Client: The target is an EF-hand domain-containing protein from Euthyneura, possibly a single domain of it: MTAKKSADEWEKLYKEADADCSGTLDVYELRNLLKKGSSNLTDSQIADAFVFFDGPKGDRRITLDEFKKGLQSLQTFIKKLTAMFKQYDCDNSGFLDKNELRKILEASSHKFTEDEVNDILKKADKSGDGKISFDEFLEACT

My starting design is this 63-residue minibinder: QSPRERDRKLVFRIAAALVELLVEESKRRLASGKVKDKEEIAENRRIVEQGMMLAKFAIIMNQ

This is the structural model for those sequences.
């Protein structure tokens, strides 16, 4: 669902976690799936993930269909987030400079100091040119 | 607190800012009444109601 793992790779992990082929995962099986597929997750984050995939009327078992629908929703969300980033890329260069990044932060309700903006640019700017690409931004997020 | 944890918190705040902009756009689209497609309405409602949870999972699942 992220650039590091495809939906097909996550589906493979689901099938491995459903070793008895019951067609569903409980919270413990989902926990094991997520820990195999991602880095350090807290128990609170795992509980949130379970609620997300199980939905409001879930029976506390996650079917493959529910898991796939959840992955699709995350993929759609990433596409929309990417499109939002590109709205601020005024010259369509694939990069945001310091001023463009500041516009994103100021347009939201979140307050950032100049030092925080500079820290973000320093970590994300691998080329040292004072600009960040969308991929560098996402990598800094992880 | 490790440098890596501090960096993730700062980066998460930036992701939250982008998510907030998406949520506000979705609120405006729903309020306008111009979105008529049933599936598009549902997706915009999901973003408004669950946008930060979606961002949290997208970041976490990329680790």
């Amino acid at each position: 669902m992220t650039a590091k793992k495809s939906a097909d790779e996550w589906e493979k992990l689901y099938k491995e976690a459903d070793a008895d082929c019951s067609g569903t995962l409980d919270v413990y099986e989902l926990r094991n799936l997520l820990k195999k597929g991602s880095s350090n997750l807290t128990d609170s984050q795992i509980a949130d993930a379970f609620v997300f995939f199980d939905g409001p009327k879930g029976d506390r078992r996650i079917t493959l269909d529910e898991f796939k629908k959840g992955l699709q929703s995350l993929q759609t969300f990433i596409k929309k987030l990417t499109a939002m980033f590109k709205q601020y890329d005024c010259d369509n260069s694939g990069f945001l400079d310091k001023n463009e990044l500041r516009k994103i932060l100021e347009a939201s309700s979140h307050k950032f100091t100049e030092d925080e903006v500079n820290d973000i640019l320093k970590k994300a700017d691998k080329s040292g040119d004072g600009k960040i690409s969308f991929d560098e931004f996402l990598e800094a997020c992880t | 607190q490790s440098p890596r944890e501090r960096d993730r918190k700062l980066v998460f705040r930036i992701a939250a800012a982008l998510v907030e902009l998406l949520v506000e756009e979705s609120k405006r689209r729903l309020a306008s009444g111009k979105v008529k497609d049933k599936e598009e309405i549902a997706e915009n409602r999901r973003i408004v109601e669950q946008g930060m949870m979606l961002a949290k999972f997208a970041i976490i699942m990329n680790q």

How does it sit?

Consultant: All the structures and binding effects I describe are computed predictions, not measurements. The binder lays two helices across a largely hydrophobic surface. On the first, L18, L21 and L22 meet a target patch around L81, M84 and I104, while D7 and R13 form salt bridges with target K123 and E116. The second covers target F52, L74 and F77.

Client: What does F57V do?

Consultant: Predicted affinity rises. Phenylalanine on the second helix contacts target D48, A49, F52 and L74, whereas valine keeps only F52 and L74. The ring may be too bulky for this spot. This candidate becomes the parent, the design on which further changes are made.

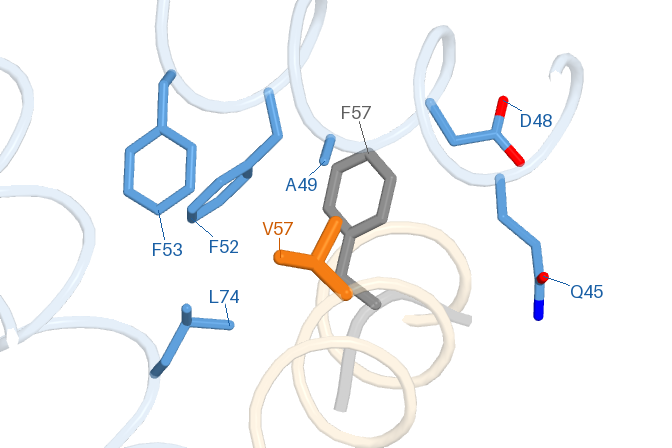
F57V near target F52 and L74, with the old side chain gray, the new one orange and target residues blue. Here and below, any dashes link polar atoms that lie close in one sampled model; the description keeps to bonds found in a majority of the models.

Client: And A15L, on the first helix?

Consultant: It is expected to help, and it is kept. Alanine reaches only target C141, while leucine also meets F137, as does binder V11 now. The longer side chain probably fills hydrophobic space that alanine leaves empty.

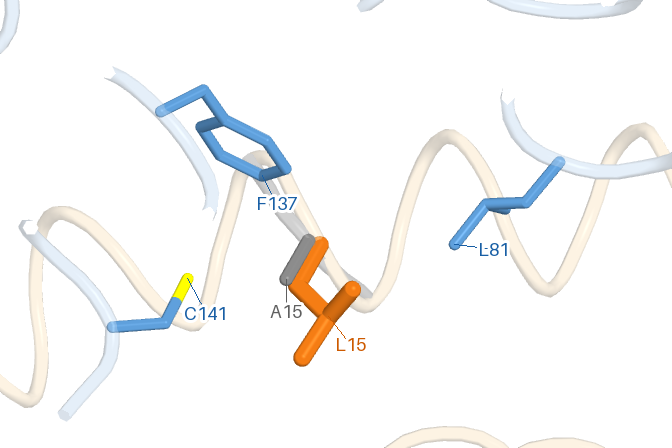
A15L beside target L81, F137 and C141.

Client: How about E43M/L54Y?

Consultant: The pair outperforms the parent in silico. Methionine gives up glutamate's hydrogen bond to target S73 but lies along S73, T76 and F77. Tyrosine retains leucine's contacts with target F52 and F77, adds L74 and hydrogen-bonds to S73. Fuller coverage by the second helix may explain the gain, though neither change can be credited alone. Both carry forward.

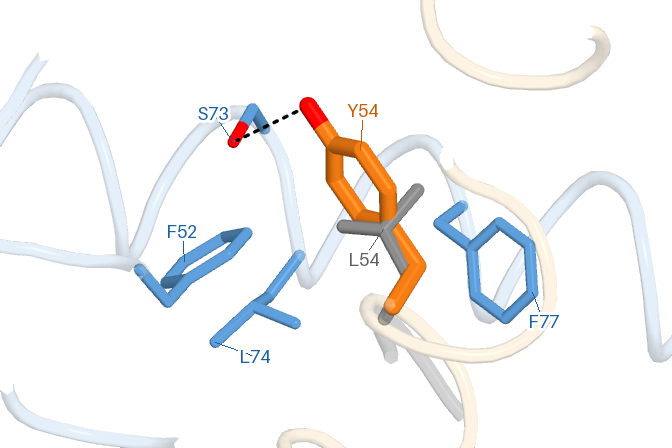
L54Y among target F52, S73, L74 and F77.

Client: What happens with R4S?

Consultant: Predicted affinity is about the same, so the parent stays. Arginine, near the binder's N-terminus, only grazes target T142, and serine finds no lasting partner.

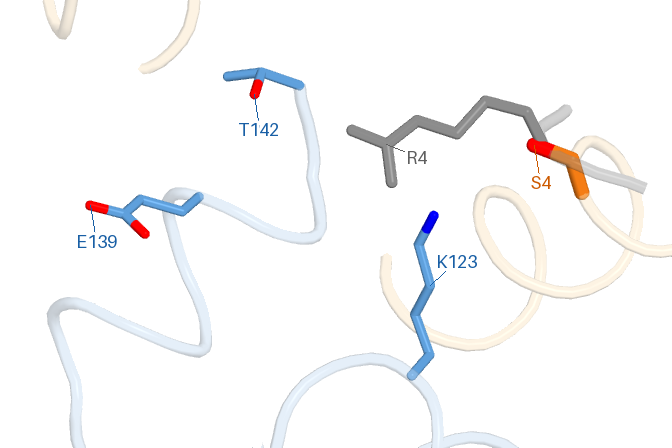
R4S with target K123, E139 and T142.

Client: And I14G?

Consultant: It is computed to be favorable and joins the parent. Isoleucine rests against target L101, I120 and F137, while glycine hardly brushes the surface. Nearby, binder L10 gains target F112, A17 gains target L105, and L18 trades target F137 for L81. Glycine usually destabilizes a helix, but removing bulk here may let its neighbors settle closer.

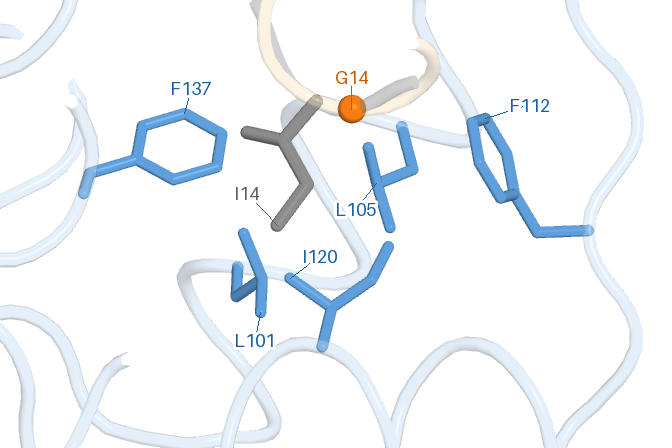
I14G facing target L101, L105, F112, I120 and F137.

Client: What about Y54F/N62L?

Consultant: This candidate ties with the parent in silico, and neither change is kept. Phenylalanine preserves the ring contacts but loses the hydrogen bond to target S73. Leucine stays against target L138 but loses asparagine's bond to E139. Neither bond seems essential, although the changes could offset each other.

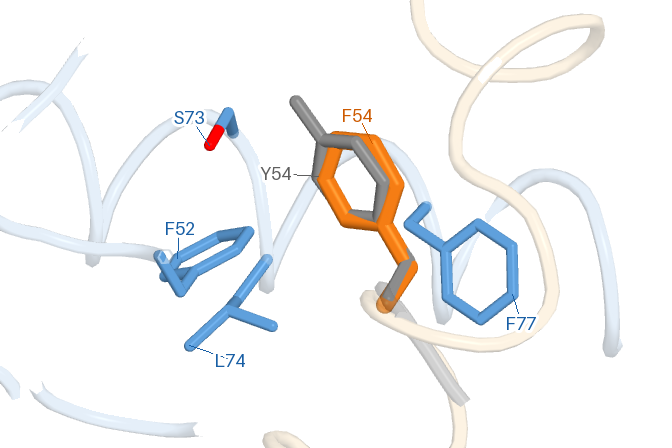
Y54F with target F52, S73, L74 and F77.

Client: How does I60M fare?

Consultant: Predicted affinity holds steady, and I60 remains. Both side chains contact target L34, L41 and Q45. Methionine adds target A49 and a backbone hydrogen bond to S38, but losses elsewhere, including binder M61 against target L74, may cancel that.

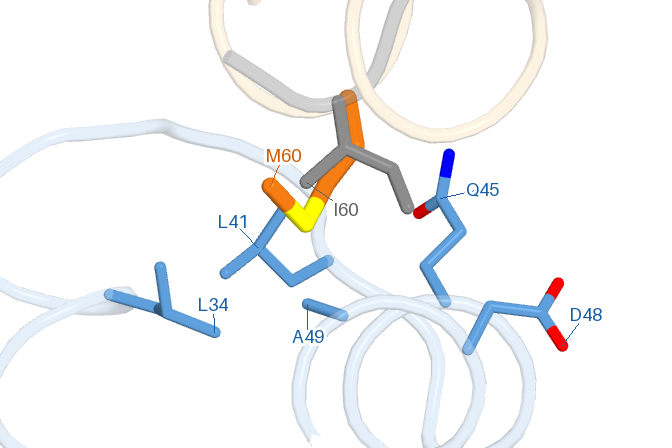
I60M near target L34, L41, Q45 and A49.

Client: And E25D?

Consultant: It is computed to be neutral and is not adopted. The shorter acid still reaches target M84, so the local contact is much the same.

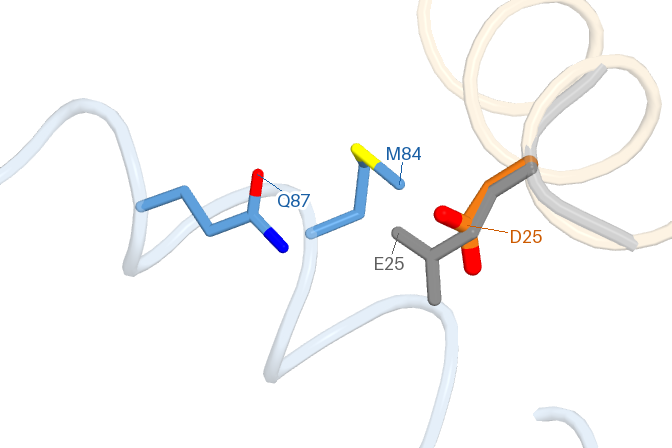
E25D beside target M84 and Q87.

Client: What does L18K do?

Consultant: Predicted affinity falls sharply, so L18 stays. Leucine nestles among target L81, M84, F85, I104 and F134. The lysine candidate cannot be placed reliably on the target, leaving its contacts unknown, but burying a charge in such an oily pocket is the likely cost.

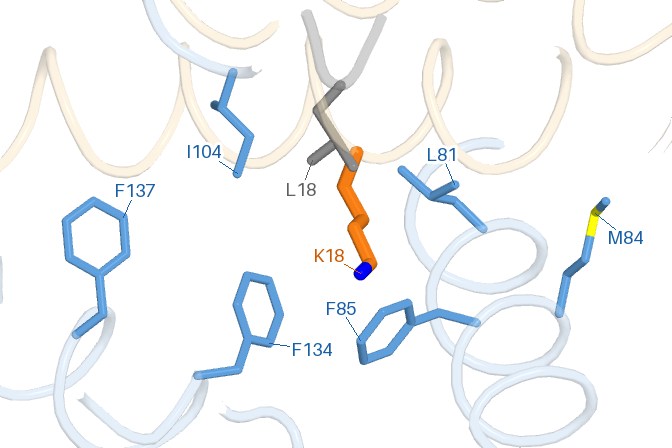
L18K amid target L81, M84, F85, I104 and F134.

Client: How about D7E?

Consultant: No real difference in affinity is predicted, and the parent keeps D7. Aspartate forms a salt bridge with target K123, which glutamate merely skims. That suggests the bridge contributes little.

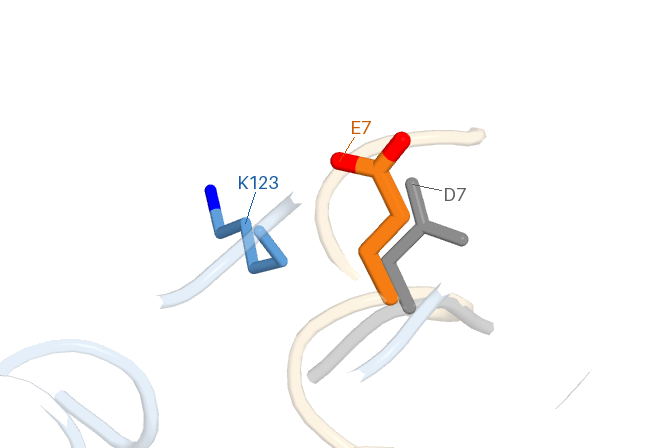
D7E next to target K123.

Client: And L21Y?

Consultant: It is expected to hurt badly and is dropped. Leucine fits between target M84, Y88, I104, A107 and S108, of which tyrosine retains only M84 and I104. Contacts also shift at binder R13, A17 and L18, so the larger ring probably fits poorly and displaces the first helix.

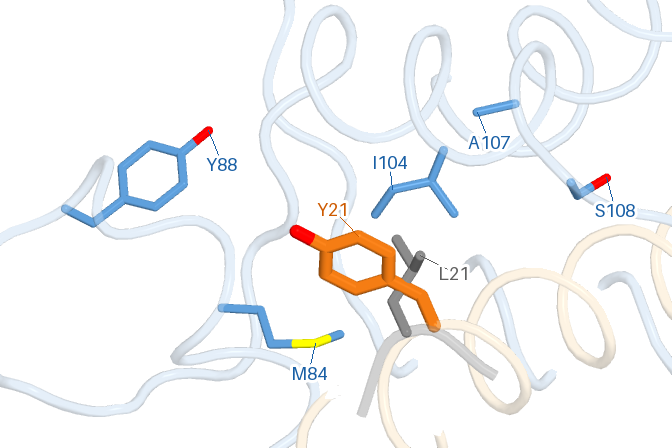
L21Y with target M84, Y88, I104, A107 and S108.

Client: What comes of E20D?

Consultant: Predicted affinity scarcely moves, and E20 is retained. Glutamate hydrogen-bonds to the side chain and backbone of target S109, while aspartate bonds to H110 in the same loop. One polar attachment apparently substitutes for another.

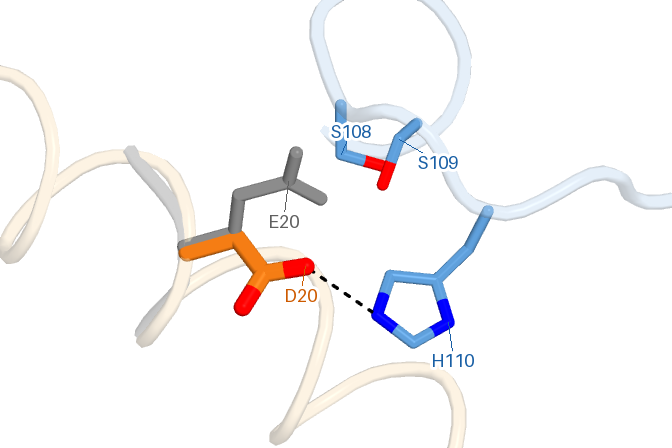
E20D by target S108, S109 and H110.

Client: And R29Y?

Consultant: It matches the parent in silico and is left out. Arginine sits near target K80, another positive charge. Tyrosine removes that pairing but makes no persistent contact, so any repulsion is presumably mild.

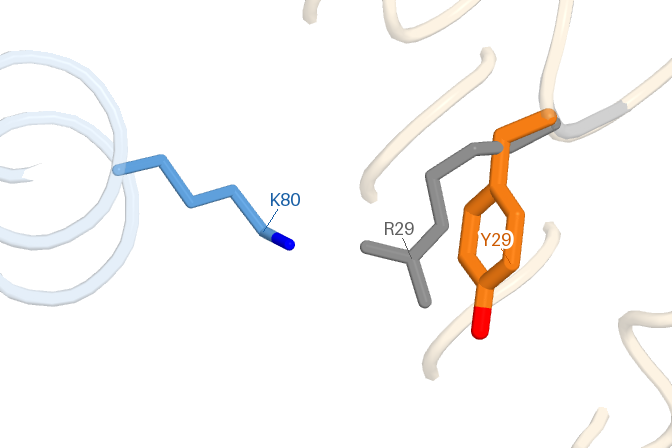
R29Y near target K80.

Client: What about R6Y/L15V?

Consultant: Predicted affinity decreases, and the parent stands. R6 has no stable partner, and tyrosine there only brushes target E116 and D119. At binder position 15, valine keeps target F137 but loses C141. Shorter reach is a plausible cause, consistent with A15L, but this pair does not isolate it.

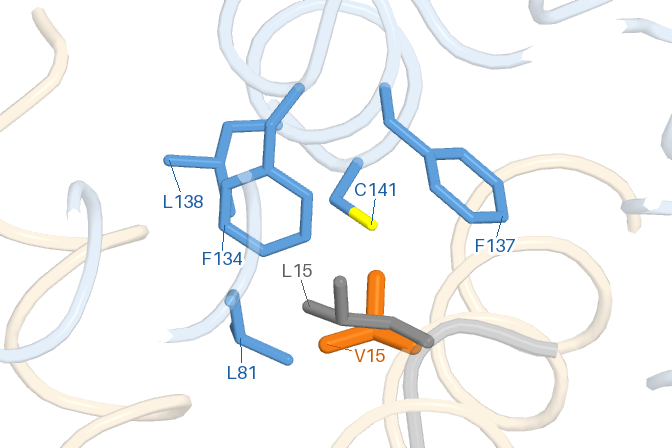
L15V among target L81, F137, L138 and C141.

Client: How does I59L compare?

Consultant: Modelled affinity is level with the parent, which keeps I59. Leucine adds target L138 to the existing C141 and T142 contacts, while binder N62 loses its own contact with L138. The packing seems simply to be redistributed.

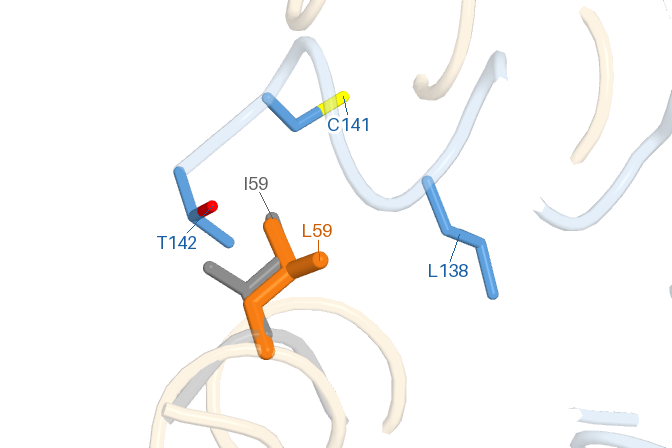
I59L beside target L138, C141 and T142.

Client: And A16G?

Consultant: It is expected neither to help nor to hurt, so A16 stays. Both residues make only glancing contact with target H110, and the methyl group appears to matter little.

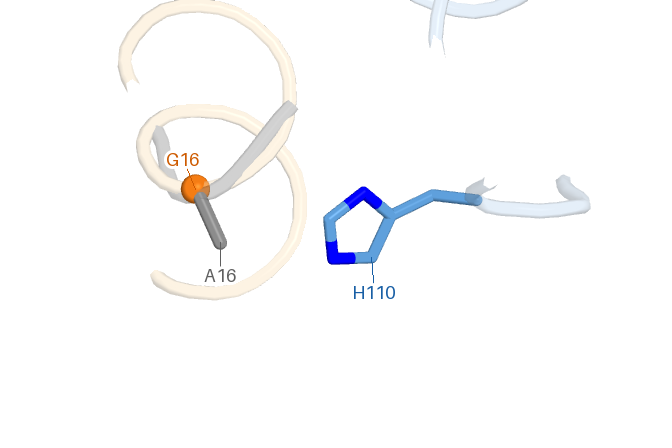
A16G next to target H110.

Client: What does I60T do?

Consultant: Predicted affinity is essentially unchanged, as is the parent. Threonine keeps target L41 but lets go of L34 and Q45. Together with I60M, this suggests a position tolerant of different shapes and some polarity.

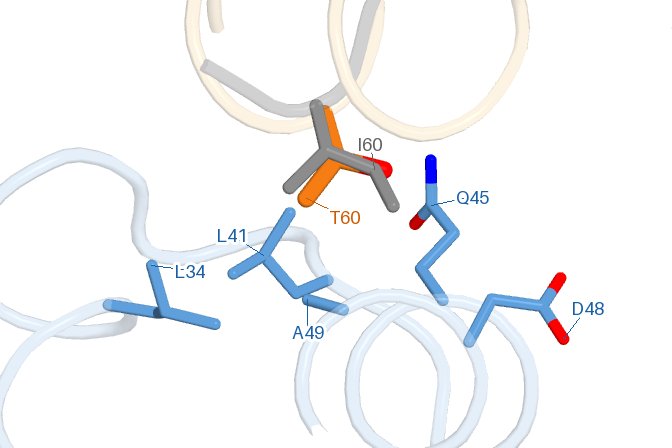
I60T near target L34, L41 and Q45.

Client: Which design ranks highest overall?

Consultant: The one carrying I14G/A15L/E43M/L54Y/F57V. It far outperforms the start in silico, and its interface is predicted with confidence. Its sequence is: QSPRERDRKLVFRGLAALVELLVEESKRRLASGKVKDKEEIAMNRRIVEQGMMYAKVAIIMNQ

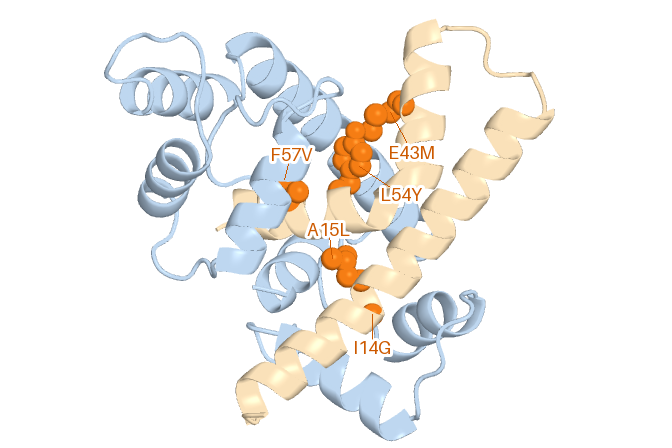
The whole final complex, with the target pale blue, the binder pale orange and side chains that differ from the start as orange spheres.

Client: So what does this target want from a binder?

Consultant: The predictions favor hydrophobic side chains sized to each site. On the binder's first helix, that means leucine at 18 for the pocket around target L81 and F85, at 21 between target M84 and A107, and at 15 against target F137 and C141. At 14, glycine is preferred to isoleucine.

On the second helix, they favor valine over phenylalanine at 57, and methionine at 43 together with an aromatic ring at 54, covering the target's S73 and F77 region.

The polar binder positions 4, 7, 20, 25 and 29 accept the substitutions tried with little change in predicted affinity, as do 16, 59 and 60. The main things to avoid are a charge at 18 and a bulky ring at 21, and probably a side chain shorter than leucine at 15.